# A minibinder against a DUF559 domain-containing protein

The starting design is a 79-residue helical minibinder that rests its second, third and fourth helices against the target, a DUF559 domain-containing protein. All structures and binding effects described here are computed predictions, not experimental findings.

Target sequence: MAERIAQPLDGVATIAMLLEAGLTRGQIQGEIERGVWTKVGRHTVRVTATGDPQRAGWWTALWESGRQSVLDGATALIAAGLTSWTERVIHVSVPNRATVRALDGVVHHRLRRIGPVVTAGLRRTKPEVAVIRAAQWERSDRAAATIVAMTVQQRLASPASVLSRWSGIHYSTRRALLHDVIQDVCNGAHSLSELDFARECRRRGLPEPKRQVVRMGPHGRVYLDVFWDGPGLHIEIQGAHHYQGLGVISDSLRFNDVRLQSRDLTTLQVPVLGLRTQPEAFFAQIQRALAAGRVDSR

Starting design: SLDYFSPERVEEARQLLDQFLREKAARQAAAGDAISEEERESNNSVSDLLLLFLAYLRKRGVGPELYAAAVDVFQARNQ

In silico complex, binder last:
């Protein structure tokens, strides 16, 4: 009976479930003392090693955090099927009034309003709620931008649902960044068309570009091409597509550095989320390219 | 695992689950707006439903085979 109860719960069950199934506290304690079962929380026992250990940890976190707890942020996204993302802690949201214990590997977020949840399986916030909180809670601007892009690209949340949820949020950590990132991911062609490179160059004391043109590529990809005719520099700003991890922005910086060391450099490639999260690094490369072009008298 | 039980046993188990869900829905409807939206959503979570269903089966005093069949029927509906 215990294994039957625990199997759809990734091998774990609460003590309350085992008692309702007809086990006594003595029988449960006996299995734990013999090492057949493992106590993994105050209220939670691992009955069988079958199932996904990560998901078993999520069940445990929920039951040890209270009945009103939900998985949220990056944890809710991974539970919903986000791939290629590793999260170091389990994010659990609870109502402000909830009493919670500190739990190893769990971060509790106290919220006045948790928002829409999915109750089938592991209780968690809907992906459009979870992604905005993940971006608010992530340790870096780059991670915040990347998880938004990956969530939409993996079809866990639609562009419309993320935009709609974001429109109802008036106060947020990272608000300016998240507004730009959400527009870049969810309304990419429009967001690229609003970039004012001439103004940004003026602000930084750089030569203004001669033109900028939004371009549609294959498979719904969008680009912003920026040109300086005198220096002969072209910047291809890439819309927020094809994010497979945190490396996309850093790989672009490395690729541009190699190109800048080449006599034949004609184009720098800039992810739009790189401009949002690391603008000084990309503008430093642009400045180097412009300086190299200005010395060319022929 | 439902293949382990006779069709008659599976239908008995299915009817137990259906009655439990109807009774739970009726209690929740009678509570109306007395409970918060968060409480209502928490009460509908799969793990909370499982615990309540196990308690329901225990109160009815069902035998071990019907109890096991009912758990398997619950799992089949929530997978």
């Amino acid at each position: 009976m215990a294994e039957r109860i625990a199997q759809p719960l990734d091998g774990v069950a609460t003590i309350a479930m085992l008692l309702e199934a007809g086990l006594t506290r003595g029988q449960i304690q006996g299995e734990i003392e013999r090492g057949v079962w493992t106590k993994v929380g105050r209220h939670t026992v691992r009955v069988t090693a079958t199932g996904d250990p990560q998901r078993a940890g999520w069940w445990t976190a929920l039951w040890e955090s209270g009945r009103q707890s939900v998985l949220d942020g990056a944890t809710a996204l991974i539970a919903a099927g986000l791939t290629s993302w590793t999260e170091r802690v389990i994010h659990v949201s609870v109502p402000n009034r909830a009493t919670v214990r500190a739990l190893d590997g769990v971060v509790h977020h106290r919220l006045r309003r948790i928002g829409p949840v999915v109750t089938a399986g592991l209780r968690r916030t809907k992906p459009e709620v979870a992604v905005i909180r993940a971006a608010q809670w992530e340790r870096s601007d780059r991670a915040a931008a990347t998880i938004v892009a990956m969530t939409v690209q993996q079809r866990l949340a639609s562009p419309a649902s993320v935009l709609s949820r974001w429109s109802g949020i008036h106060y947020s950590t990272r608000r300016a960044l998240l507004h730009d990132v959400i527009q870049d991911v969810c309304n990419g062609a429009h967001s690229l068309s609003e970039l004012d490179f001439a103004r940004e160059c003026r602000r930084r004391g750089l030569p203004e570009p001669k033109r900028q043109v939004v371009r549609m590529g294959p498979h719904g990809r969008v680009y912003l091409d920026v040109f300086w005719d005198g220096p002969g520099l072209h910047i291809e700003i890439q819309g927020a597509h094809h994010y497979q991890g945190l490396g996309v922005i850093s790989d672009s910086l490395r690729f541009n550095d190699v190109r800048l060391q080449s006599r034949d450099l004609t184009t720098l490639q800039v992810p739009v989320l790189g401009l949002r999260t690391q603008p000084e690094a990309f503008f430093a490369q642009i400045q180097r390219a412009l300086a190299a072009g200005r010395v060319d008298s022929r | 695992s439902l293949d382990y039980f006779s069709p008659e046993r599976v239908e008995e188990a299915r009817q137990l689950l259906d009655q439990f869900l109807r009774e739970k829905a009726a209690r929740q409807a009678a509570a109306g707006d007395a409970i918060s939206e968060e409480e209502r959503e928490s009460n509908n979570s799969v793990s909370d439903l499982l615990l309540l269903f196990l308690a329901y089966l225990r109160k009815r005093g069902v035998g071990p085979e019907l109890y096991a069949a009912a758990v398997d029927v619950f799992q089949a509906r929530n997978q």

Binder helix 2 lies along the target loops carrying Arg67 and Val117. Helix 3 runs from the target's Trp59 and Trp63 to its Met17 and Glu20, and helix 4 covers its N-terminal end around Arg4. Each variant makes swaps in the current lead, the best binder so far, and is compared with it.

## Helix 3 and its neighbours

Is the S47P, Q75F variant likely to gain or lose affinity for the target?

Result: It is likely to lose affinity. Binder Ser47 sits against the target's Trp59 and Trp63, hydrogen-bonding to the latter, while binder Gln75 bonds to the backbone of target Arg4. Neither proline nor phenylalanine can make these side-chain bonds, so either swap could be responsible.

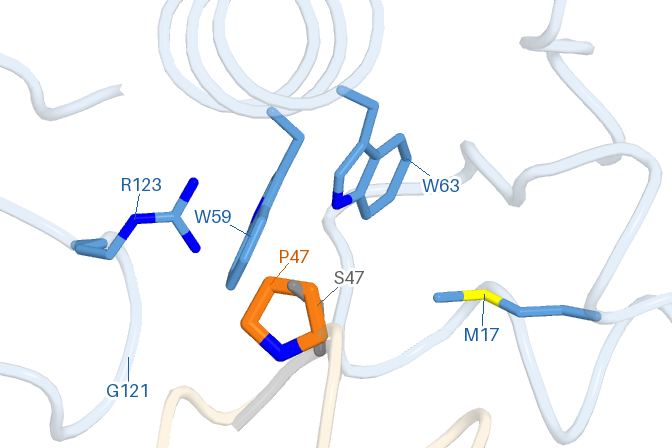
S47P near target Trp59 and Trp63, with the old side chain in gray, the new one in orange and target residues in blue. The close-ups each come from a single predicted structure, whose polar contacts are dashed; the text goes by what most predictions agree on, which may be fewer bonds.

Does L54R compromise binding relative to the current lead?

Result: Yes, it is predicted to. Binder Leu54 nestles against the target's Ile5 and Met17, a greasy patch that probably suits arginine's charged tip poorly.

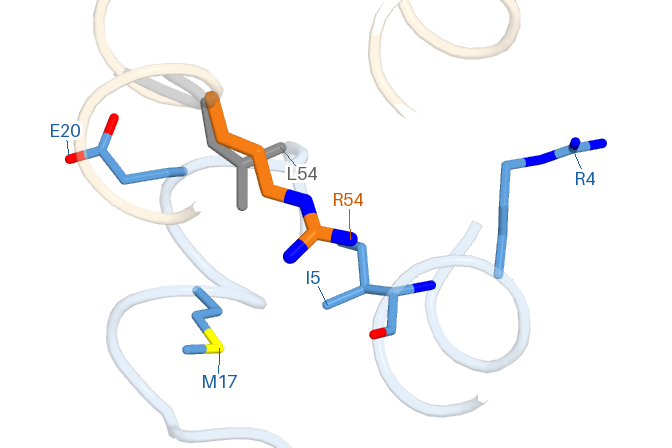
L54R beside target Ile5, Met17 and Glu20.

Is the D48N, A55K variant worse at binding than the current lead?

Result: Yes, it is modelled as worse. Binder Asp48 forms a salt bridge with target Arg67, and binder Ala55 touches target Glu20. The swaps remove one charge pair and could create another, but with no reliable pose for the variant, the contacts leave the decline unexplained.

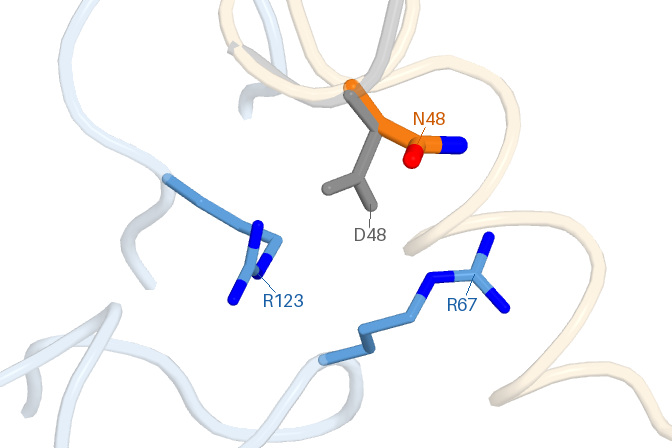
D48N with target Arg67 and Arg123.

## The target's Arg67 loop and N-terminus

Would S42V be expected to raise or lower affinity?

Result: It is expected to lower it. In this design, binder Ser42 hydrogen-bonds to the backbone of target Arg67. Valine has no hydroxyl, and in these surroundings it apparently gains too little to make up for that.

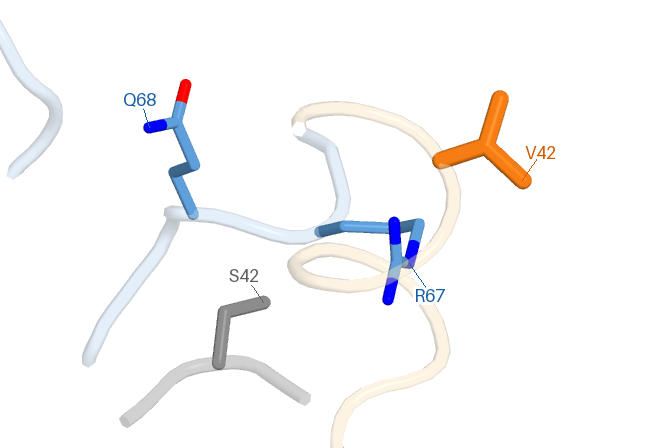
S42V next to target Arg67 and Gln68.

Does pairing D48N with Y67M compromise binding?

Result: No, it is a large predicted improvement, and this variant becomes the current lead. Binder Asn48 only grazes target Arg67, where aspartate makes a salt bridge. Binder Met67 keeps tyrosine's contact with target Met1 but gives up its hydrogen bond to the backbone of target Glu20. Nearby, binder Leu54 trades contact with the target's Ile5 for its Glu20.

Flexible methionine may fit this edge better than a rigid ring, but the contacts do not explain so large a gain, and neither swap is tested alone.

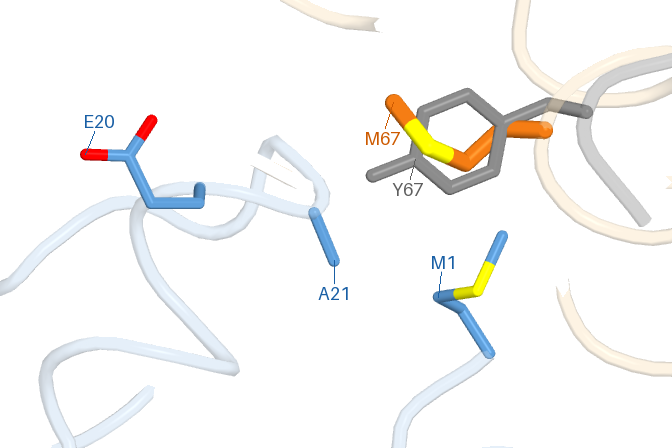
Y67M among target Met1, Glu20 and Ala21.

## Along helices 2 and 3

Is the E39G, E41S variant a poorer binder than the current lead?

Result: Yes, it is predicted to be far poorer. Binder Glu39 only brushes target Gln68, while binder Glu41 leans on target Val117. Serine may be too short to keep that contact, and glycine tends to loosen a helix even where the side chain it replaces does little at the interface.

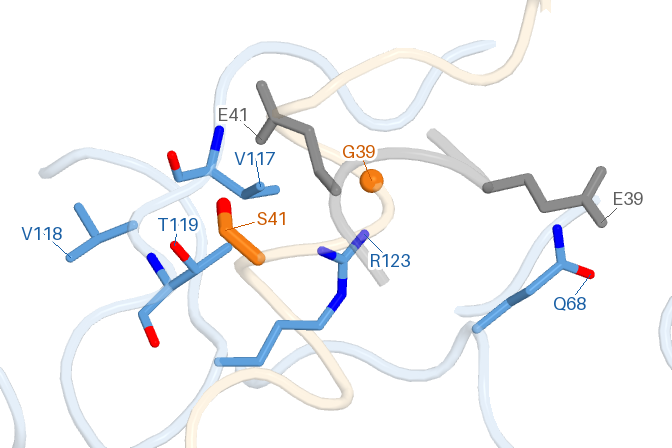
E39G and E41S with target Gln68, Val117 and Thr119.

Is affinity likely to rise or fall with S47D and N48Y?

Result: It is likely to fall sharply. Aspartate puts a charge where the binder's small, neutral Ser47 meets target Trp59 and Trp63, and burying a charge is usually costly. Tyrosine adds a bulky ring where binder Asn48 lightly touches target Arg67, which may crowd the same area.

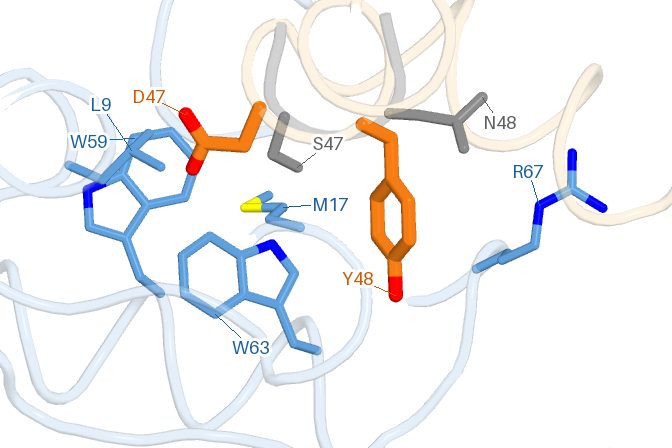
S47D and N48Y near target Trp59, Trp63 and Arg67.

Do S1A and L50A together compromise binding?

Result: Yes, severely, according to the prediction. Binder Ser1 has no lasting contact with the target, and binder Leu50 only skims target Ile5 and Leu9, so direct contacts hardly account for the size of the loss. Leucine may fill hydrophobic space or support the binder's fold, though its role is not isolated.

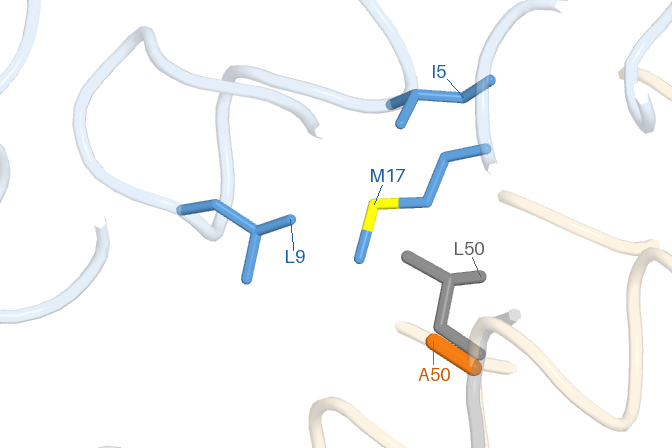
L50A facing target Ile5, Leu9 and Met17.

Does the E38W, R58N variant bind less well than the current lead?

Result: Yes, its computed binding is much weaker. Binder Glu38 hydrogen-bonds to the backbone of target Ile114, and binder Arg58 lies against target Glu20. Tryptophan cannot accept hydrogen bonds as a carboxylate does, and asparagine lacks arginine's reach and charge, so either end of the interface could suffer.

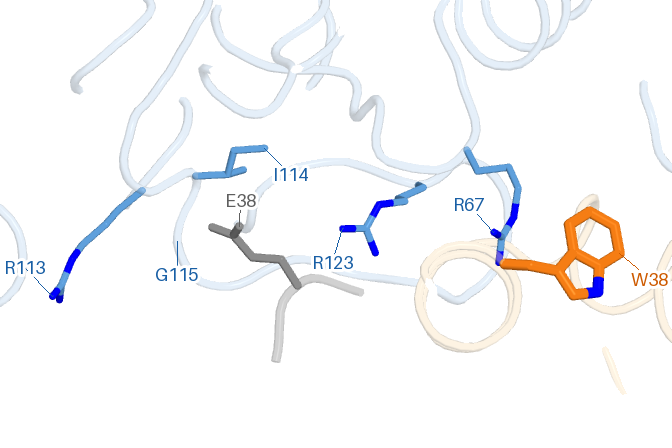
E38W beside target Arg113, Ile114 and Gly115.

## Around the target's Arg67, Glu20 and Val117

Is the N43D, A55K variant likely to gain or lose affinity?

Result: It is likely to gain affinity, and both swaps are carried forward. At binder position 43, a hydrogen bond to target Arg67 becomes a salt bridge. Binder Lys55 rests on target Glu20, as alanine does, without forming one. Both swaps place a charge near its opposite, which plausibly helps, but their shares cannot be separated.

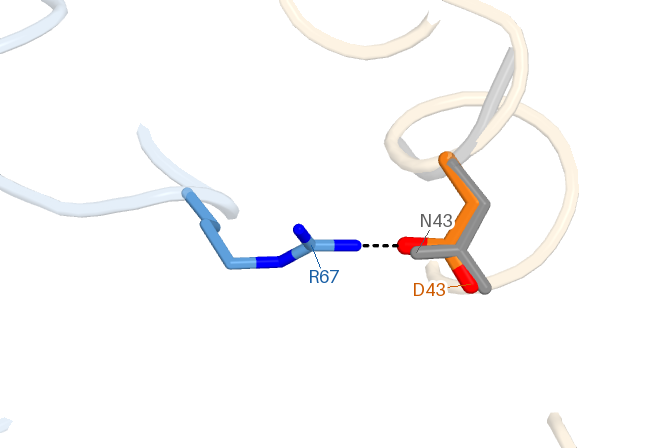
N43D with target Arg67.

Does S42V compromise binding when made in this lead?

Result: No, here it is a predicted improvement, and it joins the current lead. Binder Val42 exchanges serine's bond to the backbone of target Arg67 for packing against target Gln68, Val70 and Val117. The binder's Glu39 and Asp43 gain contacts with target Gln68, and the hydrogen bond to target Arg123 passes from binder Ser45 to Ser47.

The same swap lowers predicted affinity in the starting design, so its value depends on the rest of the sequence. Perhaps binder Asp43 now holds the target loop well enough that serine's bond can be spared for a nonpolar contact.

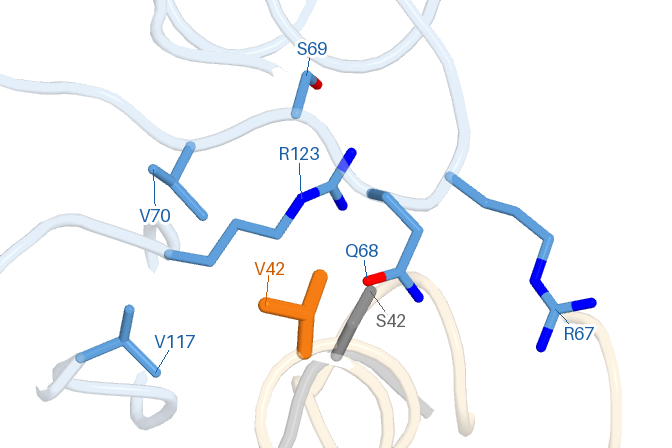
S42V among target Arg67, Gln68, Val70 and Val117.

Is the E41A, S45A variant worse at binding than the current lead?

Result: Yes, it is modelled as far worse. Binder Glu41 contacts target Val117, and binder Ser45, in the link between helices 2 and 3, touches target Thr119 and Arg123. Alanine trims both side chains and may alter that turn. Both variants that shorten Glu41 fare badly, which suggests its length matters, although each carries a second swap.

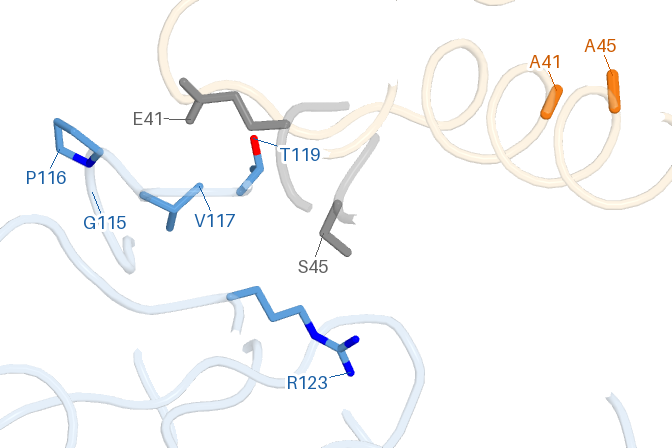
E41A and S45A with target Val117, Thr119 and Arg123.

## The interface rim and the Met17 patch

Should N44H with P64N be expected to strengthen or weaken binding?

Result: The pair is expected to weaken it greatly. The binder's Asn44 and Pro64 make only glancing contact with the target's Thr119 and Met1, respectively, which does little to explain the drop. Both sit near helix ends, so they may help set the binder's shape.

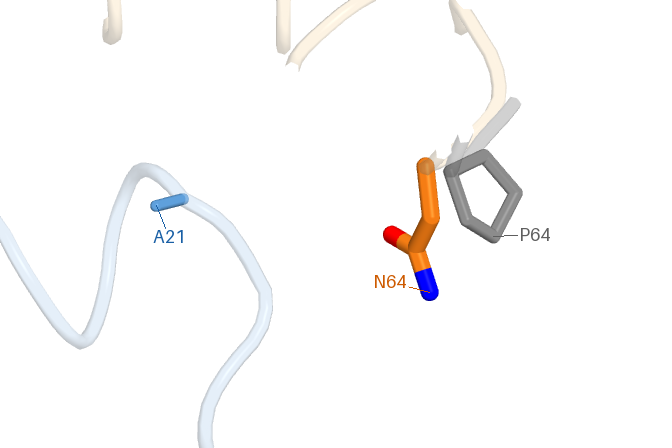
P64N near target Ala21.

Do L54F and V71R compromise binding relative to the current lead?

Result: Yes, the predicted loss is large. Binder Leu54 fits among target Met17, Glu20 and Ala21, where a phenyl ring may be too big. Binder Val71 lies against target Arg4, so arginine there would bring two positive charges together. Either could be the cause.

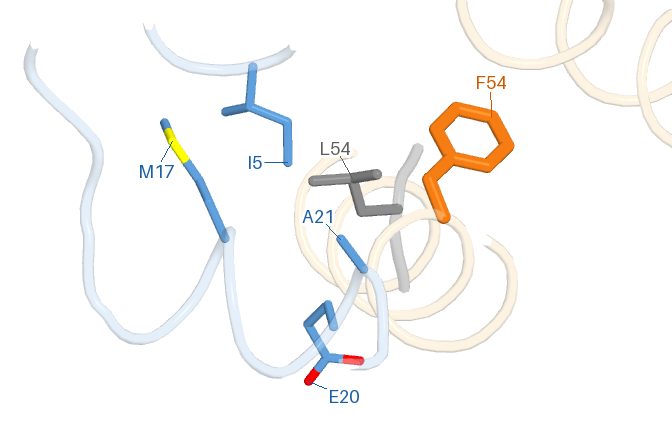
L54F with target Met17, Glu20 and Ala21.

Is the E38D, K55R variant worse at binding than the current lead?

Result: No, it is predicted to be about equivalent, and the lead stays unchanged. Binder Asp38 still touches target Gly115 but lacks glutamate's hydrogen bonds to the backbone of target Ile114 and Gly115. Binder Arg55 adds a salt bridge to target Glu20. Elsewhere, binder Glu41 leaves target Val117, and binder Arg58 loses its bond to the backbone of target Leu19. The new bridge may offset these losses.

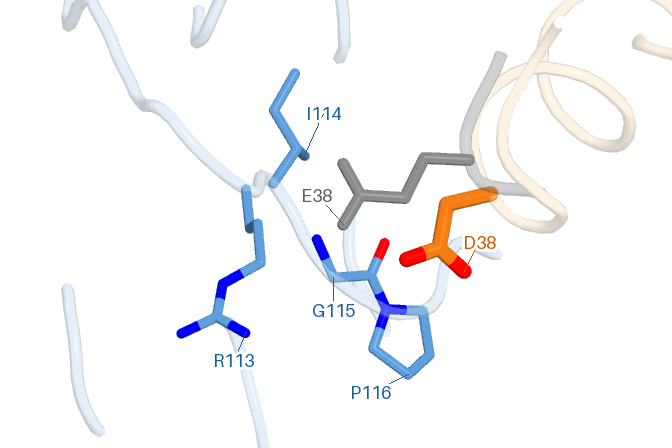
E38D beside target Ile114 and Gly115.

## The whole interface

The best design overall carries S42V, N43D, D48N, A55K and Y67M. Its interface is modelled with confidence, and it is predicted to bind far better than the start.

Final design: SLDYFSPERVEEARQLLDQFLREKAARQAAAGDAISEEEREVDNSVSNLLLLFLKYLRKRGVGPELMAAAVDVFQARNQ

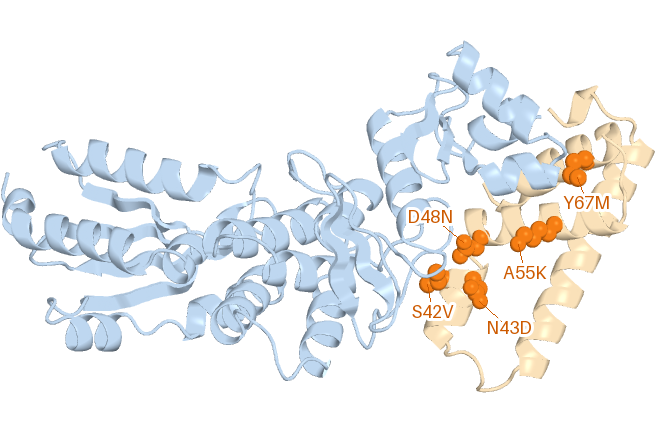
The final complex, with the target in pale blue, the binder in pale orange and side chains that differ from the start as orange spheres.

What does this target want from a binder?

On binder helix 2, the predictions favor an acidic Asp43 facing target Arg67 and, with the other retained swaps present, a small hydrophobic Val42 against target Val70 and Val117. Long glutamates at binder positions 38 and 41 reach the target loop from Ile114 to Val117.

On helix 3, they favor a small, neutral Ser47 at the target's tryptophans, leucines at 50, 51 and 54 over target Met17, and basic side chains at 55 and 58 near target Glu20. Binder Asn48 and Met67 are favored as a pair, the methionine lying against target Met1. On helix 4, binder Val71 and Asp72 meet target Arg4 with nonpolar packing and a salt bridge.

The predictions argue against arginine at binder position 54. Less certainly, since the evidence comes from paired swaps, they also disfavor proline or a negative charge at 47, aromatic rings at 38, 48 or 54, a positive charge at 71, shorter side chains at 41, 50 or 58, and changes to residues that may shape the binder's helices and turns.